# Designing a minibinder against a Rhodobacterales sensory transduction regulator

The target was a sensory transduction regulator from Rhodobacterales, and the sequence used may represent one domain of it. The binding site combined the face of a helix with neighbouring strands and loops.

Target sequence: MLRTLALTLCLFPVTLTAQESEPAMTAPRMAEIVLALDAEAQITANGIEFTVDDVPVLIVMDVRADRMRAMVPIRAATEMTPEEMLRVMQANFDTALDARYAIAGDRLWGVFIHPLSPLEKDQLISGIAQTVNIANTYGTLFTGGAAQFGAGDSGALQRKLLEDLLEKGQDI

Starting minibinder, 73 residues long: MKSLNEAADEVGKNVKTGEELLAAAEEILSLDYSDEEKAAVRVIMKAVKKRGSKQPVSQKVKSLKLLLKIIEQ

In silico complex, binder last:
């Protein structure tokens, strides 16, 4: 005695209700996000100037080219030794993630560079946090030699900064 | 209708308080400026309302004009 169970499998495409796409990043939206991170942020002829964790940050946008960069000044590049420059290049591979050390105008910078319009709010906040973090941890590159960067030490500080900034950005 | 830059100049000359700035901004939002121009105005309005902001009204108007310049590049 066989019971025939006819299961009609409805193969409707399952449209996952993804969170609605966030609006394209624009100069006003960038300024809005930055003002949530720092109420004292200033829009100047240079771009948007603000402070995160006592670190000065400058955001510059090129709307025509659809690009942005967040920049943190670190030190005079003319005072860096070849050994220090090598260590910085290694840190770009090992620890800087989406930010990087760079030299321009005889100065060492932390930078985060991205196309403007596809940049989402949390990606921007993460990029800012990473850029501030590599500026804050620059001095530790030259202590301990080839010592392990404990994922706990560097990672925990970066994670805390990111969480703090994301909380400030939640109002947007 | 005057340009938003011209409107911002008149606001800078005539407005002394955050309350006056918000009222002027609401008038601007009721007019036929572009969506991106209105977004810039709304950013400045939010900055006026934000607790902890200490920038004077004149600085907020200057910020609006600079933001408009970035939009127009």
């Amino acid at each position: 005695m066989l019971r025939t169970l006819a299961l009609t499998l409805c193969l409707f495409p399952v449209t996952l209700t993804a969170q609605e796409s966030e609006p394209a990043m624009t100069a006003p939206r960038m300024a809005e996000i930055v003002l949530a991170l720092d109420a004292e942020a200033q829009i100047t002829a240079n771009g948007i100037e603000f402070t995160v964790d006592d670190v000065p940050v400058l955001i510059v946008m090129d709307v025509r080219a659809d690009r942005m960069r967040a920049m943190v000044p670190i030190r005079a590049a003319t005072e860096m030794t070849p050994e220090e420059m090598l260590r910085v290049m290694q840190a770009n591979f090992d620890t800087a993630l989406d930010a990087r050390y760079a030299i321009a105008g005889d100065r060492l910078w932390g930078v985060f560079i991205h196309p403007l319009s596809p940049l989402e709010k949390d990606q921007l906040i993460s990029g800012i946090a990473q850029t501030v973090n590599i500026a804050n941890t620059y001095g530790t590159l030259f202590t301990g030699g080839a010592a392990q960067f404990g994922a706990g030490d560097s990672g925990a500080l970066q994670r805390k900064l990111l969480e703090d900034l994301l909380e400030k950005g939640q109002d947007i | 209708m005057k340009s938003l830059n011209e409107a911002a100049d008149e606001v800078g000359k005539n407005v002394k308080t955050g309350e006056e700035l918000l009222a002027a901004a609401e008038e601007i939002l009721s007019l036929d400026y572009s969506d991106e121009e209105k977004a810039a105005v709304r950013v400045i309005m939010k900055a006026v309302k934000k607790r902890g902001s200490k920038q004077p009204v004149s600085q907020k108007v200057k910020s609006l004009k600079l933001l408009l310049k970035i939009i127009e590049q």

All structures here were computed rather than measured, so every effect on binding is a prediction.

The starting binder met the target mainly through its third and fourth helices. Binder residues E36, A39, V43, L67 and I71 gathered around the target's P28, while binder residues S63, L66 and L67 lay against the target's I43. Each variant was built from, and compared with, the best design so far, called the parent sequence.

## L66Y

Replacing L66 with tyrosine in the binder's fourth helix was predicted to be advantageous. The leucine had rested on target residues I43 and T44, and the tyrosine kept those contacts while reaching A45. Its longer, flat side chain probably covered more of the surface where the target's strand ran into a loop. Binder Q55 also gained a hydrogen bond to the backbone of target E40. This variant became the parent sequence.

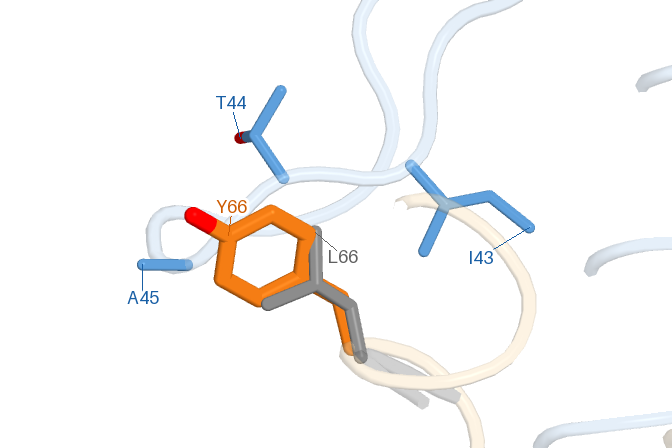
L66Y, with the old side chain in gray, the new one in orange, and target residues I43, T44 and A45 in blue. The close-ups each come from a single predicted structure, whose polar contacts are dashed; the text goes by what most predictions agree on, which may be fewer bonds.

## E36D and I70S

Together, E36D in the binder's third helix and I70S in its fourth were predicted to be severely damaging. In the parent sequence, E36 lay against target P28, and I70 against target A27 and M61. The variant could not be placed reliably on the target, so its contacts were unknown. Both replacements shortened a contacting side chain and may have removed useful nonpolar surface, but their effects could not be separated. Neither was kept.

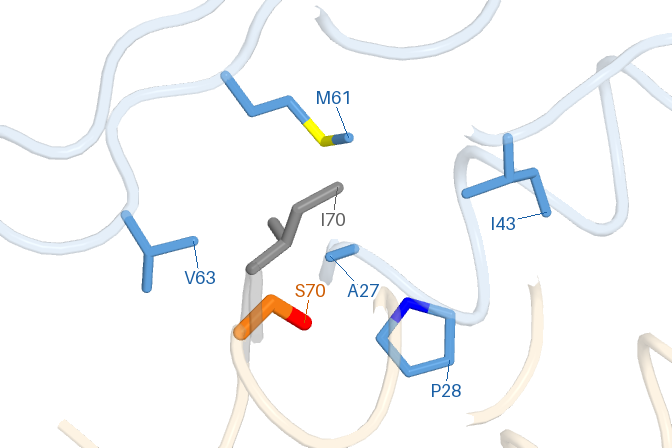
The binder's I70S replacement with target residues A27, P28, I43, M61 and V63.

## S53R and Q55N

The binder loop replacements S53R and Q55N were predicted to be damaging as a pair. S53 had only grazed target E40, whereas Q55 had hydrogen-bonded to the target backbone at E40 and A41. Neither new residue held a consistent contact. Asparagine carries the same amide as glutamine on a shorter arm, so it may have fallen short of that backbone.

Elsewhere, binder K54 lost its backbone hydrogen bond to target E40, and binder L67 left target P28 and A31. Binder E36 and A47 picked up target T26 and L35, respectively, and binder S63 hydrogen-bonded to the backbone of target I43. The parent sequence stayed as it was.

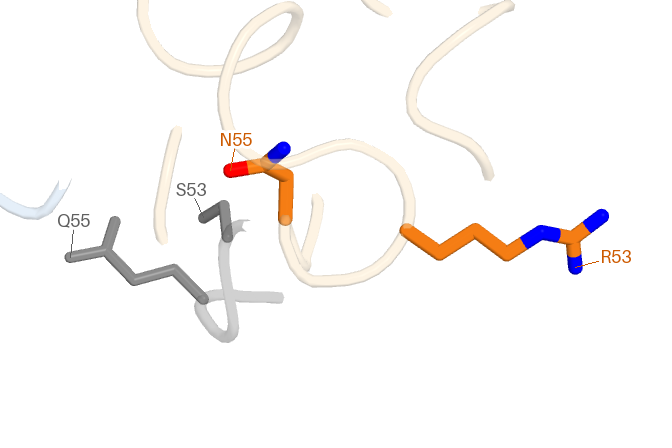
S53R and Q55N, with the old binder laid onto the new pose and no target residue near enough to draw.

## L22I and I71M

Combining L22I in the binder's second helix with I71M in its fourth was predicted to be advantageous. Position 22 had no lasting contact with the target before or after, while both side chains at 71 touched target P28. Flexible, unbranched methionine may have fitted the proline ring more comfortably, although the contacts did not explain the gain, and binder Q73 even lost a hydrogen bond to the backbone of target V63. Both replacements were carried forward.

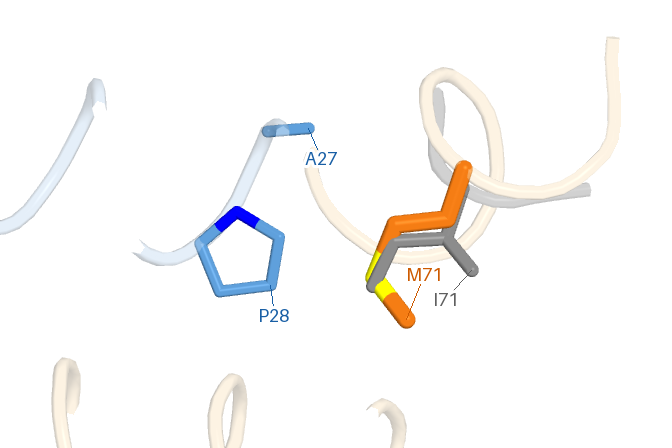
The binder's I71M replacement beside target residues A27 and P28.

## I70V

Trimming I70 to valine in the binder's fourth helix was predicted to be strongly damaging. Isoleucine had packed against M61 on a target strand, and valine touched target A27 instead. The two side chains differ by just one carbon, suggesting that this position needed reach as well as hydrophobicity. I70 was retained.

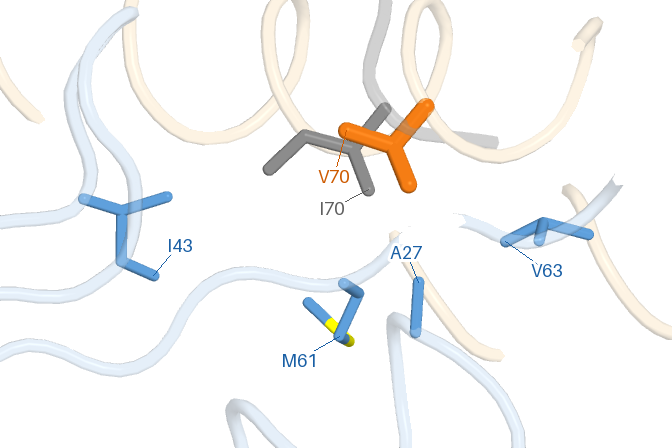
The binder's I70V replacement among target residues A27, I43, M61 and V63.

## S63I and M71E

A variant with S63I and M71E, both in the binder's fourth helix, was predicted to be highly damaging. S63 had sat against target I43 and M71 against target P28, but no dependable arrangement of the new complex emerged. Isoleucine might have crowded a space suited to serine, or glutamate might have put a charge against the nonpolar proline. The pair was discarded.

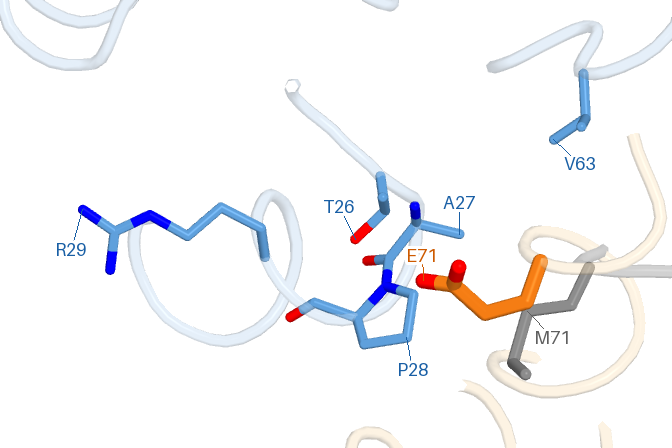
M71E, with the variant laid onto the earlier design's pose beside target residues T26, A27, P28, R29 and V63.

## I70Q

Glutamine in place of binder I70 was predicted to be severely damaging. Like valine, it contacted target A27 rather than M61. Binder E36 and A39 also came away from target P28, and binder Q55 lost its hydrogen bond to the backbone of target E40. In exchange, binder S63 bonded to the backbone of target I43, and binder Y66 reached target G47. Since glutamine is long but polar, length alone seemed insufficient, and isoleucine's nonpolar shape probably mattered too. The parent sequence kept I70.

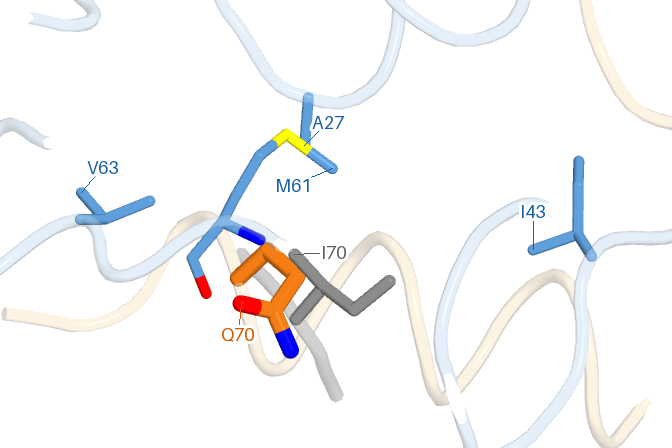
The binder's I70Q replacement with target residues A27, I43, M61 and V63.

## Y66I

The replacement Y66I in the binder's fourth helix was predicted to be damaging. Isoleucine touched target I43 and T44 but missed A45, just as the original leucine had. Binder L67 also lost target I43, and binder Q55 lost its bond to the backbone of target E40, although binder A47 gained target L35. The result supported the idea that tyrosine's reach was useful, and Y66 stayed.

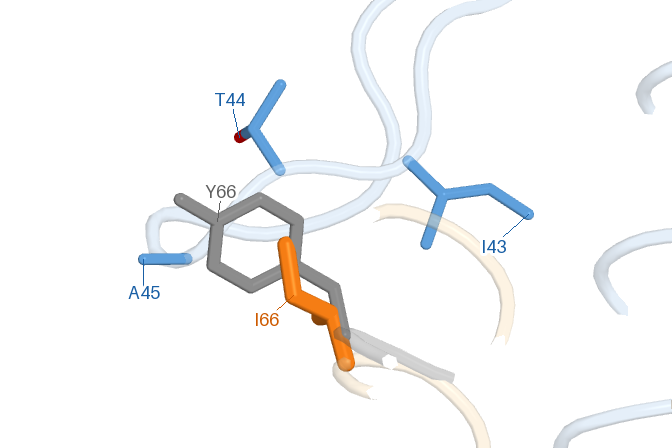
The binder's Y66I replacement next to target residues I43, T44 and A45.

## E36L and Q73I

Pairing E36L in the binder's third helix with Q73I at its C-terminus was predicted to be very damaging. E36 had leaned on target P28, while Q73 had only brushed the target stretch from M61 to R64. The variant's position on the target was too uncertain for contacts to explain the result. Both replacements traded a polar side chain for a hydrophobic one, and neither was adopted.

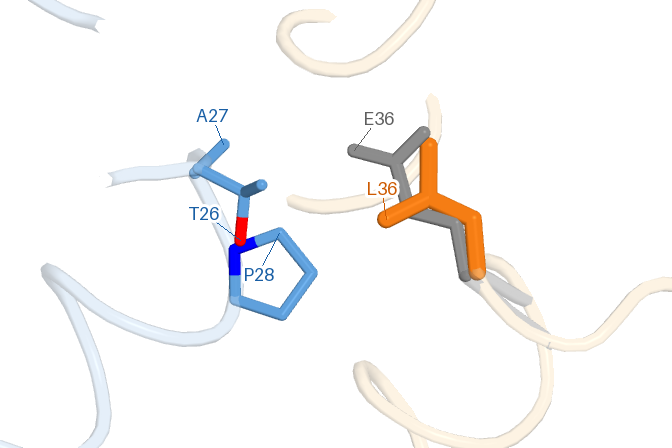
E36L, with the variant superimposed on the earlier design's pose near target residues T26, A27 and P28.

## L67F

On its own, L67F in the binder's fourth helix was predicted to be severely damaging. Leucine had bridged A27, P28 and A31 on the target's helix and I43 on its strand. With phenylalanine, the binder had no trustworthy placement. A rigid aromatic ring was probably too bulky for this central spot, even though a ring suited the neighbouring binder position 66. L67 was retained.

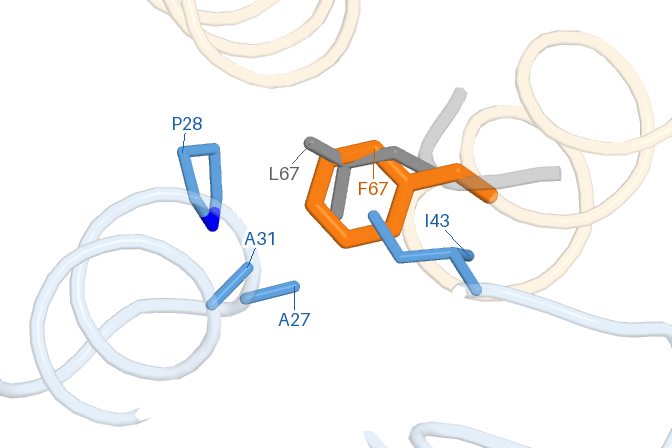
The binder's L67F replacement among target residues A27, P28, A31 and I43.

## K50A and L67Y

Introducing K50A in a binder loop along with L67Y was predicted to be strongly damaging. K50 had contacted target A39, and L67 had nestled among target A27, P28, A31 and I43. The new complex was too uncertain to interpret. The outcome fitted the idea that position 67 lacked room for a ring, though shortening the lysine could also have contributed. The parent sequence was unchanged.

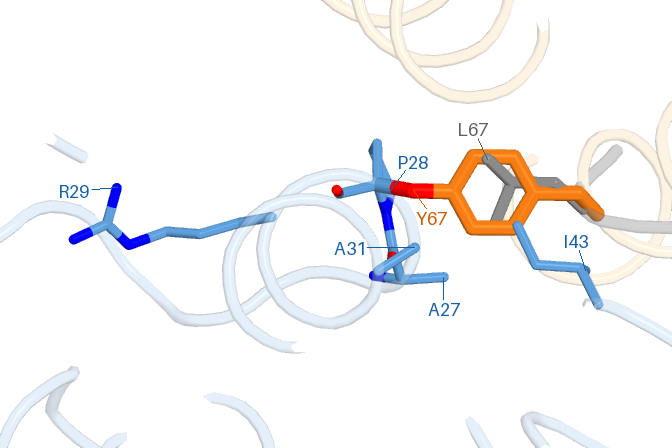
The binder's L67Y replacement with target residues A27, P28, R29, A31 and I43.

## S63R and Q73F

The combination of S63R in the binder's fourth helix and Q73F at its tip was predicted to be highly damaging. S63 had packed against target I43, with Q73 skimming target M61 through R64, and the variant found no convincing position. Every variant that enlarged S63 or made Q73 hydrophobic had fared badly, but each carried a second replacement, leaving the cause open. This pair was also dropped.

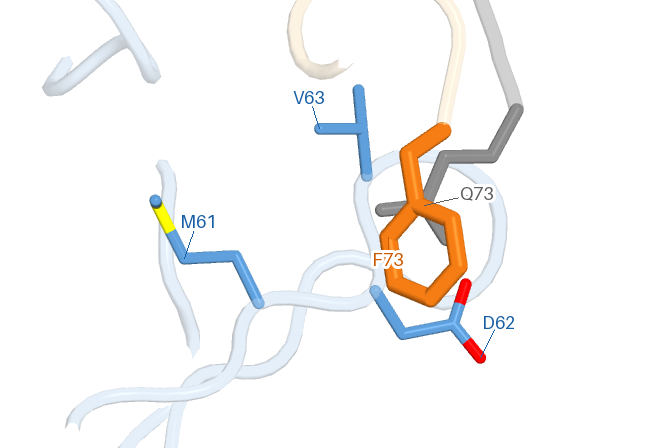
The binder's Q73F replacement beside target residues M61, D62 and V63.

## S53T and M71I

The binder loop replacement S53T, made together with the reversion M71I, was predicted to be very damaging. Threonine lost the serine's faint touch on target E40, while isoleucine still met target P28. Binder R51 gained a salt bridge with target E40, and binder I70 reached target A27. However, binder Q55 lost its hydrogen bonds to the target backbone at E40 and A41, and binder S63 left target I43. The result was consistent with a preference for methionine at 71, but a disturbed loop was also plausible. S53 and M71 remained.

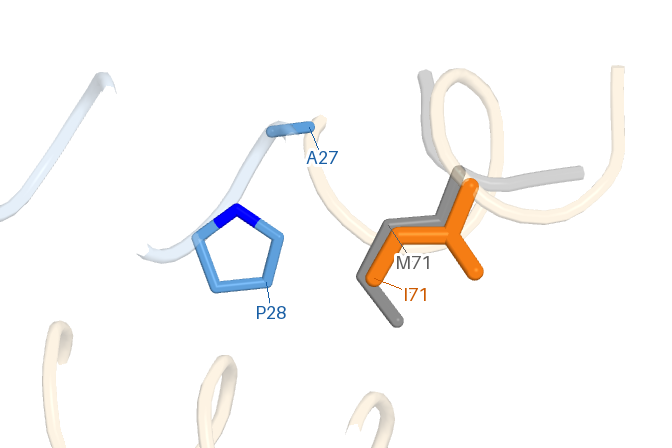
The binder's M71I replacement with target residues A27 and P28.

## A47S

A47S, in the binder's third helix, was predicted to be tolerated, with essentially no change. Alanine and serine each made only glancing contact with target L35, so the added hydroxyl apparently had little to offer or disrupt. The parent sequence kept alanine.

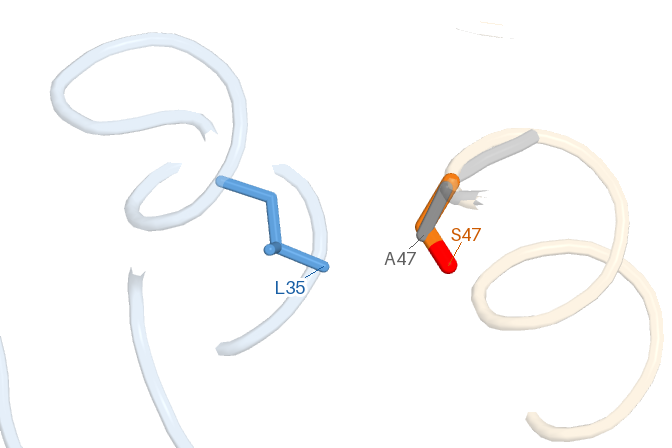
The binder's A47S replacement near target residue L35.

## A47M and K50L

Making A47M in the binder's third helix and K50L in the following loop was predicted to be advantageous. Where alanine had scarcely reached target L35, methionine packed against target L35 and I43. Leucine kept the lysine's contact with target A39 and added L35. Fuller coverage of this hydrophobic patch probably outweighed losses elsewhere: binder V43 left target E32, binder L67 left target A31, and binder Q55 lost its bond to the backbone of target E40. Neither replacement could be credited alone, and both were kept.

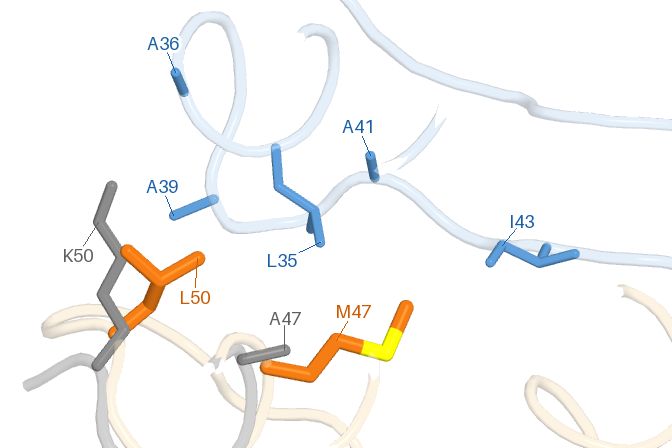
The binder's A47M and K50L replacements with target residues L35, A36, A39, A41 and I43.

## The resulting design and what the target favored

The best design carried L22I, A47M, K50L, L66Y and I71M. It was predicted to be far better than the starting binder, and its interface was modelled with confidence.

Final sequence: MKSLNEAADEVGKNVKTGEELIAAAEEILSLDYSDEEKAAVRVIMKMVKLRGSKQPVSQKVKSLKYLLKIMEQ

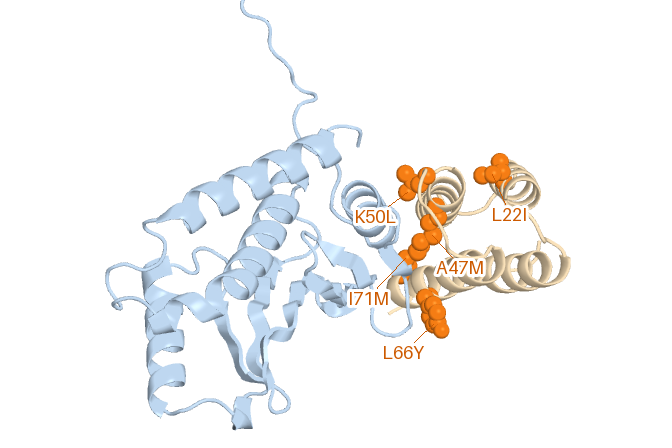
The whole final complex, with the target in pale blue, the binder in pale orange, and side chains that differ from the start as orange spheres.

The predictions favored closely fitted, largely nonpolar side chains on the binder's fourth helix. The clearest evidence supported leucine at 67 between target P28 and I43, isoleucine at 70 against target M61, and tyrosine at 66 reaching target A45. Paired replacements also pointed to methionine at 71, joining binder E36, A39 and V43 around target P28, and to hydrophobic residues at 47 and 50 over target L35. At the edges, binder K54, Q55 and Q73 supplied hydrogen bonds to target E40, A41 and M61, respectively.

The predictions argued against aromatic rings at binder position 67, shorter or polar residues at 70, and shorter aliphatic ones at 66. More tentatively, because these changes came only in pairs, they disfavored bulk at 63, negative charge at 71, hydrophobic residues at 73, and replacing binder E36, S53 or Q55.